The target is a bacterial cytosine-specific methyltransferase.

Target sequence: MPDHDVLVGGFPCQPFSLAGVSKKNSLGVAHGFACKTQGTLFFDIARIIAVKRPAAFMLENVKNLERHNKGNTFKVILETPRDELGYKIDYKVIDAKRFVPQHRERIFIIGFREQTDFSFEDVELPSLSEAPVLETILHPEDGSETPEPPYTEGANAAVAKKFHLTNHLWTYLKNYKKKHQAAGNGFGFSKVEKHETARTLSARYHKDGSEILISRGGRKNPRKLTPRECARLMGFPDSYKIPVSNTQAYRQFGNSVVVPCVAAIATAMKPSIMRVKNGRVSRSQKTA

Starting minibinder sequence: MVPVFLFFSDDDPDPDIREVGREMREASQDPSPEARARFDRAFARLLDLAAERARRLGTSAATDAAPWALVLYPLLRDGVDIAFVFASRD

All structures here are computed rather than measured, as is every verdict on whether a swap strengthens, weakens or preserves binding.

What happens when S88P puts a proline in the binder's C-terminal loop? The swap is predicted to be neutral, and the starting design stays. Neither serine nor proline has a steady contact with the target. Elsewhere, binder T63 loses touch with target Q252 at no apparent cost.

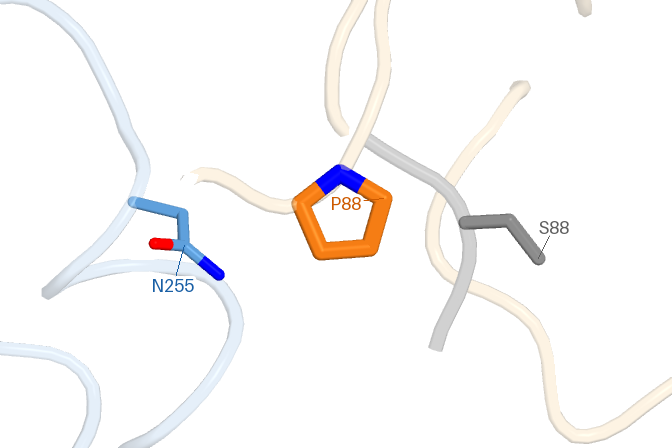
S88P near target N255, with the old binder laid onto the new pose, the old side chain in gray, the new one in orange and the target in blue. Throughout, dashed lines are the polar contacts of just the one model drawn; the discussion ignores those that don't recur across predictions.

Does removing a negative charge from the binder's third helix, with D64S, matter? The variant ranks about the same and is set aside. The aspartate only grazes target Q252, and serine has no lasting contact, so there seems to be little to lose.

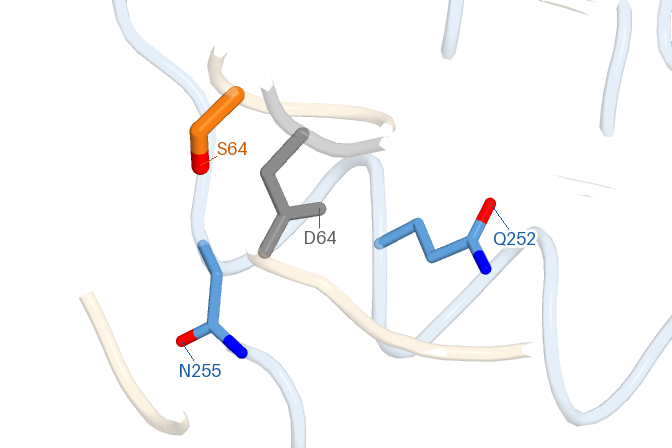
D64S, shown with target Q252 and N255.

What if D64K reverses that charge? Predicted binding is again essentially unchanged, and the aspartate stays. Lysine finds no steady partner on the target. With negative, neutral and positive side chains ranking alike, charge appears to matter little here.

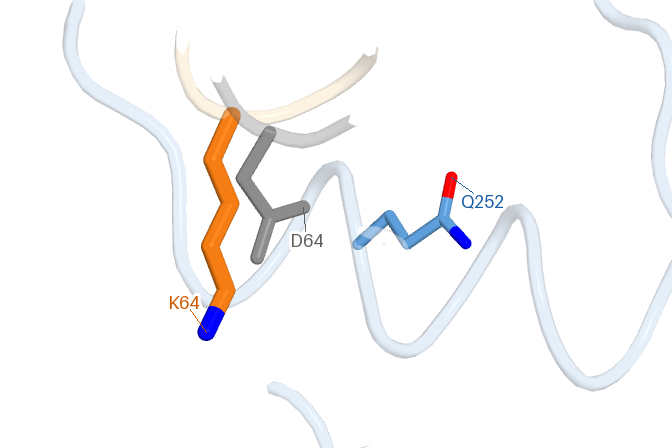
D64K beside target Q252.

How does the binder take D81V, in the loop just before its strand? It ranks far worse, and the swap is dropped. Binder D81 rests against target H4 and makes backbone hydrogen bonds with target D5 and V6, despite the like charge on D5. The valine variant cannot be placed on the target with confidence, so its contacts are unknown. One possibility is that valine, which branches right next to the backbone, disfavors the loop shape that leads into strand pairing.

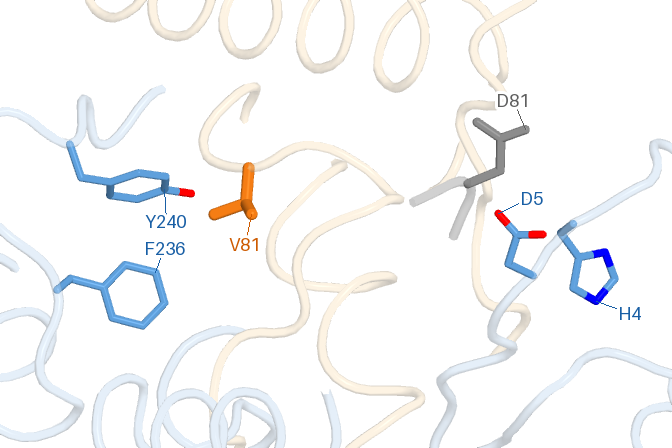
D81V, with the variant laid onto the earlier design's pose and target H4, D5, F236 and Y240 drawn.

What does F86P do in the loop at the other end of that strand? It gives a far better predicted binder, which becomes the best design so far. Phenylalanine and proline both merely brush target L41, while elsewhere binder V80 gains a contact with target V6. These contacts hardly explain so large an effect. Proline may steady the backbone as it leaves the strand, or it may help to shed a large hydrophobic ring that does little at the interface.

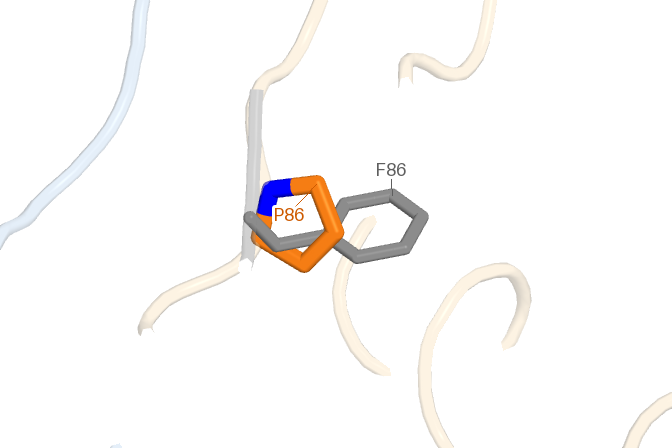
F86P, with no target residue close enough to be drawn.

With P86 carried forward, what comes of L6F in the binder's N-terminal loop? This step is predicted to be neutral and is not kept. Leucine touches target P2, and the larger ring also reaches target M1 and H4. Meanwhile, binder L70 loses its contact with target P237. The wider footprint on the target's N-terminus brings no net gain.

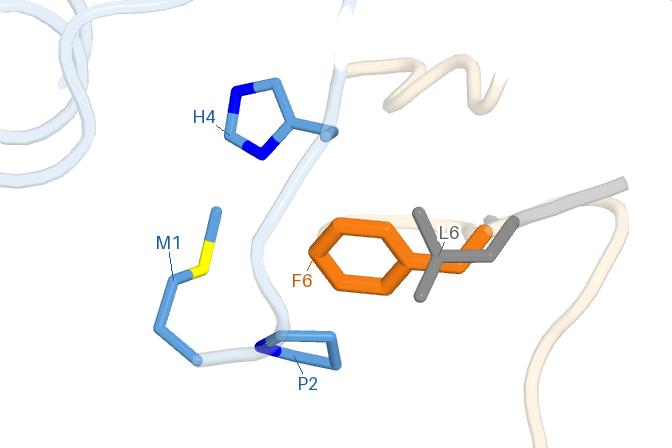
L6F with target M1, P2 and H4.

Can the interface tell leucine from its isomer, with L72I in the binder's third helix? The swap is predicted to weaken binding greatly, so leucine stays. L72 sits against V8 on a target strand, which isoleucine scarcely reaches. Other contacts shift too: binder W68 meets target E60, and target V6 trades binder V80 for I82. Isoleucine branches closer to the backbone and is less suited to helices, so shape probably matters here beyond simple hydrophobicity.

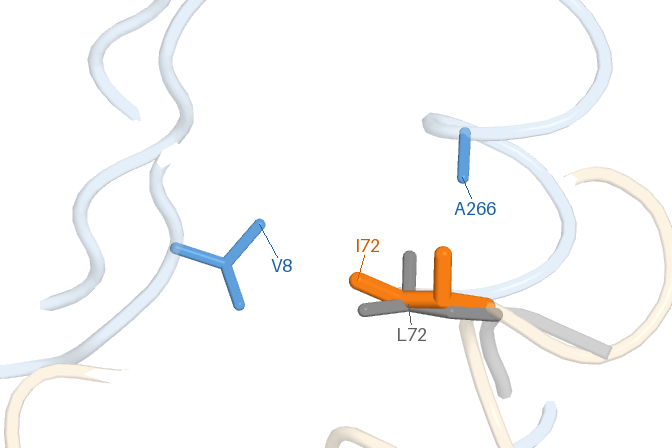
L72I, shown with target V8 and A266.

What about A83W, which places a large ring on the binder's strand? The design ranks far worse and is discarded. Alanine touches target H4 and forms backbone hydrogen bonds with target V6 and V8. Tryptophan keeps all of these and adds target M1, P2 and L7, while binder T63 gains a hydrogen bond to target Q252. However, binder V2 loses target D44, and binder V4 loses target M1. The ring may win its contacts by displacing the binder's own N-terminal loop.

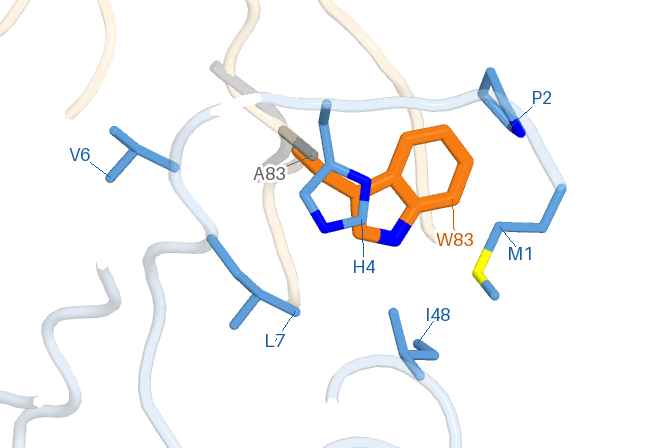
A83W among target M1, P2, H4, V6, L7 and I48.

Does trading a hydroxyl for a methyl, with T63V in the binder's third helix, change anything? Predicted binding holds about level, and threonine is retained. In the best design so far, T63 has no steady target contact. Valine leans on target Q252, and binder R89 picks up target N255, but these contacts with polar side chains seem to be worth little.

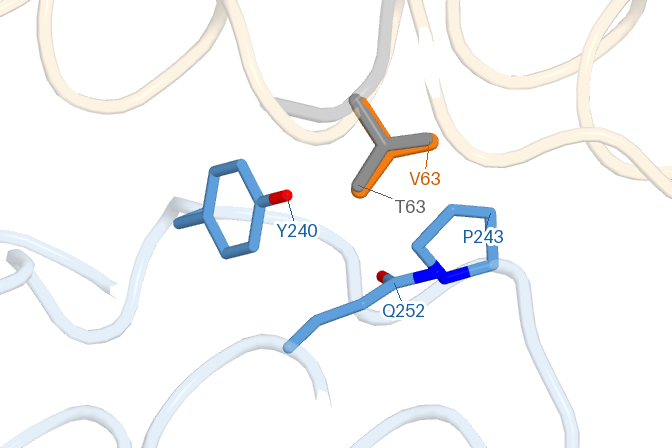
T63V with target Y240, P243 and Q252.

How does a hydrophobic side chain fare next door, with D64L? The result is a far poorer predicted binder and is not kept. Where aspartate skims target Q252, leucine presses against both Q252 and N255. Elsewhere, binder R55 comes away from target P243, and binder D78 no longer lies against target K270. Serine and lysine were tolerated in the starting design, so the lost charge is an unlikely cause. More plausibly, a greasy group against two polar amides shifts how the binder sits.

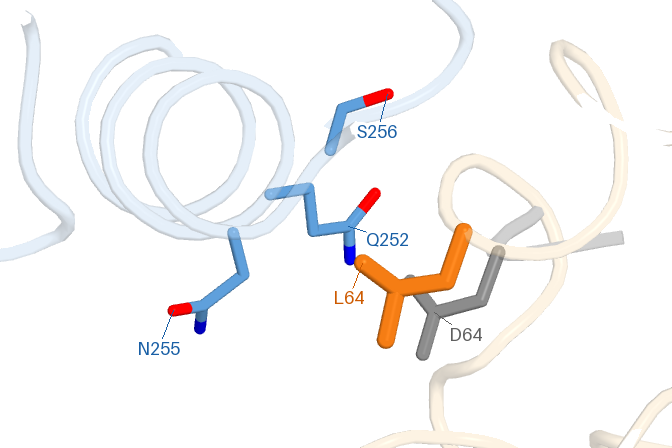
D64L beside target Q252, N255 and S256.

Back on the binder's strand, what does A83Y do? It is predicted to be deleterious, and alanine stays. Like tryptophan, tyrosine keeps the contact with target H4 and the backbone hydrogen bonds, and also reaches target M1, P2 and L7. Binder W68 gains target E60, but binder V4 again loses target M1. Both rings seem to crowd the binder's N-terminal loop. This time binder V2 holds on to target D44, which may be why the penalty is smaller.

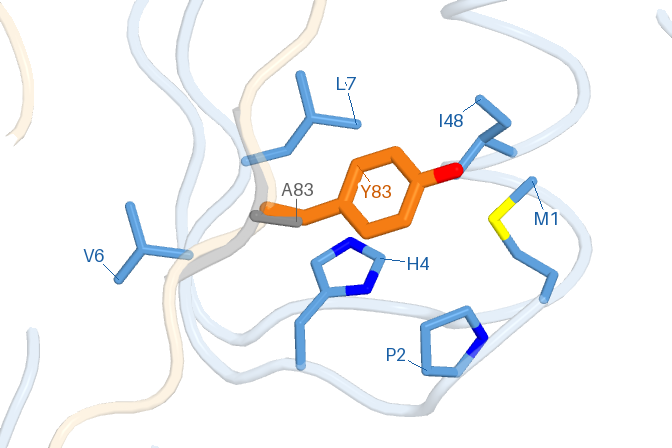
A83Y among target M1, P2, H4, V6, L7 and I48.

What if that N-terminal loop takes a polar ring, with L6H? The variant ranks better and becomes the best design so far. Histidine extends leucine's contact with target P2 to M1 and H4, and binder D81 no longer sits close to the like charge of target D5. Phenylalanine reached the same residues without benefit, so reach alone is not the explanation. Histidine's polarity may suit this end of the target better, and the eased repulsion may contribute.

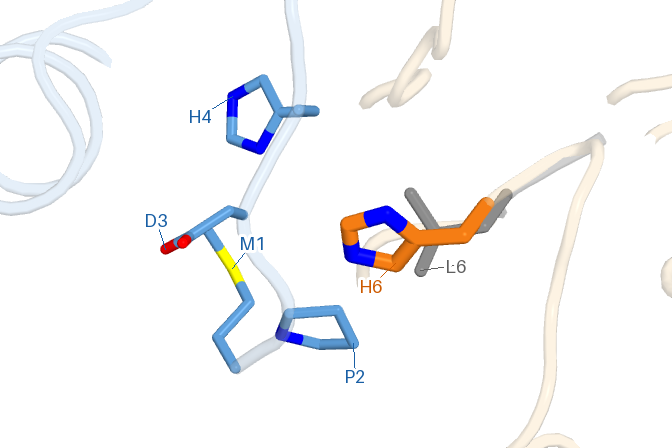
L6H with target M1, P2, D3 and H4.

With H6 and P86 in place, what is the effect of P67A in the binder's third helix? It is predicted to strengthen binding greatly and is carried forward. Alanine touches target F236 just as proline does. The gains appear in the binder's second helix, where L47 meets target Y240 and A51 meets target Y240 and K241. Binder V71 and V85 give up target A263 and L7, respectively. Proline cannot donate a backbone hydrogen bond, so alanine probably makes the helix more regular and lets its neighbor settle against the target loop.

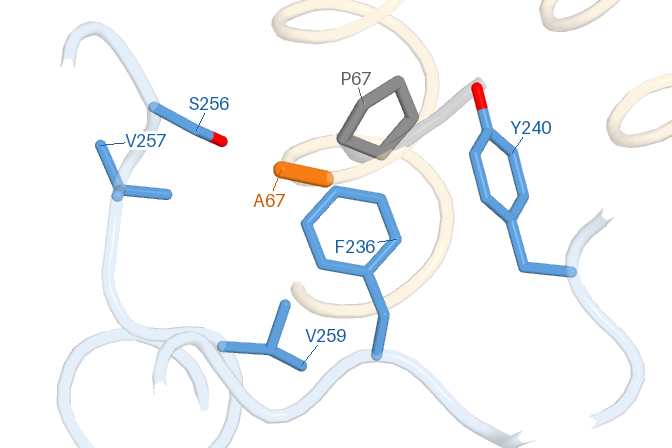
P67A, shown with target F236, Y240, S256, V257 and V259.

Does a longer side chain near the binder's N-terminus, with V2L, make a difference? This step ranks about level with the best design so far, and valine remains. V2 already touches L41 and D44 on a target helix, and leucine adds I45 and I48 of the same helix. Extra contact from a possibly mobile chain end may count for little.

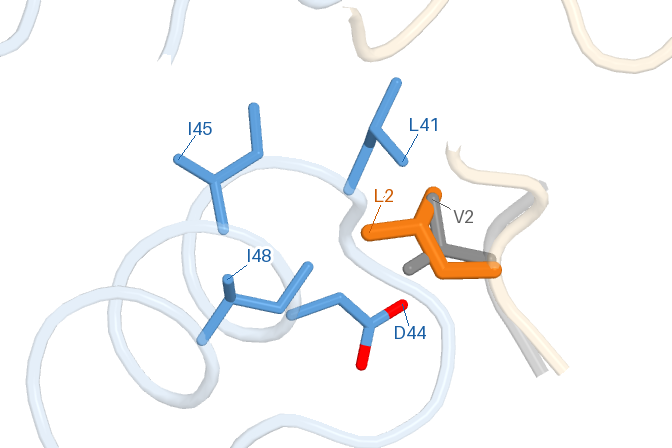
V2L beside target L41, D44, I45 and I48.

What happens when V71A trims a side chain in the binder's third helix? The swap is predicted to be neutral and is not adopted. Alanine keeps valine's contacts with target V259 and V262 and adds target A263. Binder W68 gains target E60, while binder V80 loses target M274. The helix may adjust enough to make up for the smaller side chain.

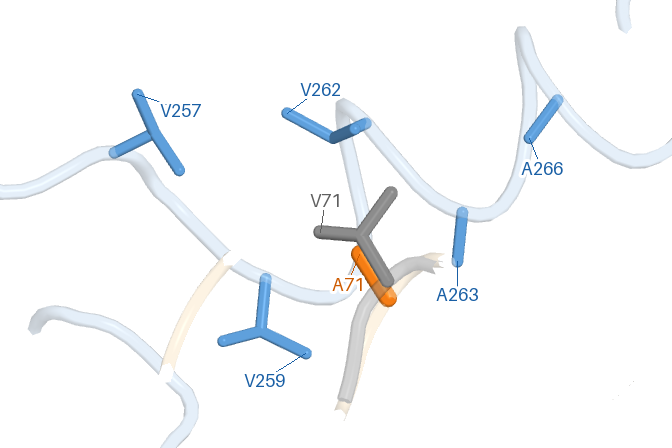
V71A among target V257, V259, V262, A263 and A266.

How does T59H fare in the loop leading into the binder's third helix? It ranks worse, so threonine stays. Both residues make a backbone hydrogen bond to target Q252, but with histidine, binder L47 loses target Y240 and binder I82 loses target V6. The local contact does not explain the drop. The bulkier ring may alter the loop and, through it, the placement of the helices.

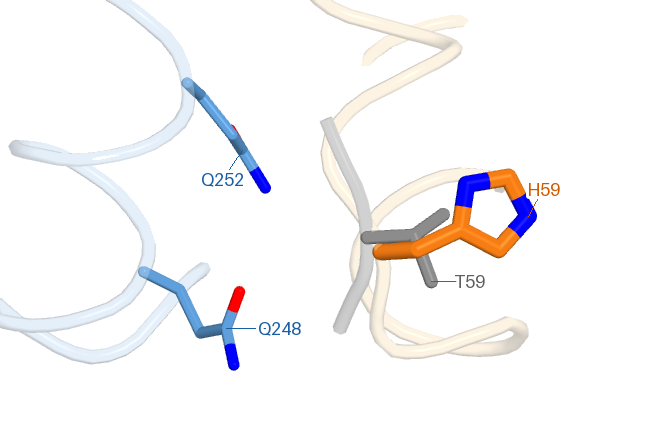
T59H with target Q248 and Q252.

The best design overall combines L6H, P67A and F86P. It ranks far better than the start, and its interface is predicted with confidence.

Final sequence: MVPVFHFFSDDDPDPDIREVGREMREASQDPSPEARARFDRAFARLLDLAAERARRLGTSAATDAAAWALVLYPLLRDGVDIAFVPASRD

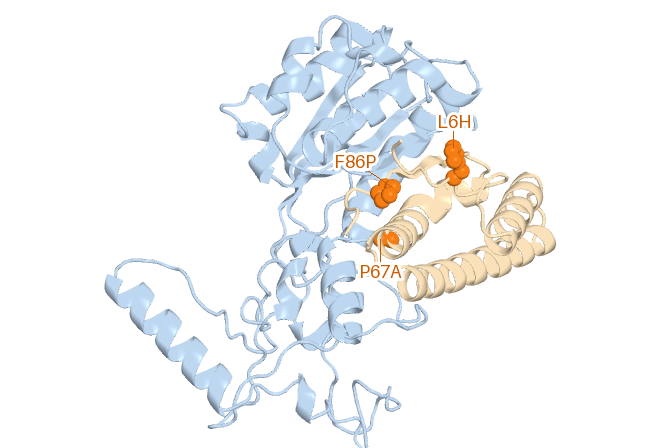
The final complex, with the target in pale blue, the binder in pale orange and the side chains that differ from the start as orange spheres.

The predictions favor a binder that pairs a strand with the target and lays a helix across the neighboring hydrophobic surface. Binder D81, A83 and V85 make backbone hydrogen bonds along target D5, V6, V8 and G10. From the third helix, W68 and L72 cover target V8, while A67, L70 and V71 between them meet target F236, V259 and V262. The second helix rests on the target loop around Y240, and salt bridges join binder D48 to target K241 and binder D78 to target K270.

Among the binder side chains compared, the predictions prefer aspartate at 81, a small residue at 83, leucine at 72, helix-friendly alanine at 67, proline at 86 and histidine at 6. They tolerate the swaps tried at 2, 63, 71 and 88, and polar residues of any charge at 64. They disfavor valine at 81, isoleucine at 72, aromatic rings at 83, leucine at 64 and histidine at 59. Added contacts alone are a poor guide on this target: the largest predicted gains come from swaps that leave their own contacts unchanged and probably act through the binder's shape.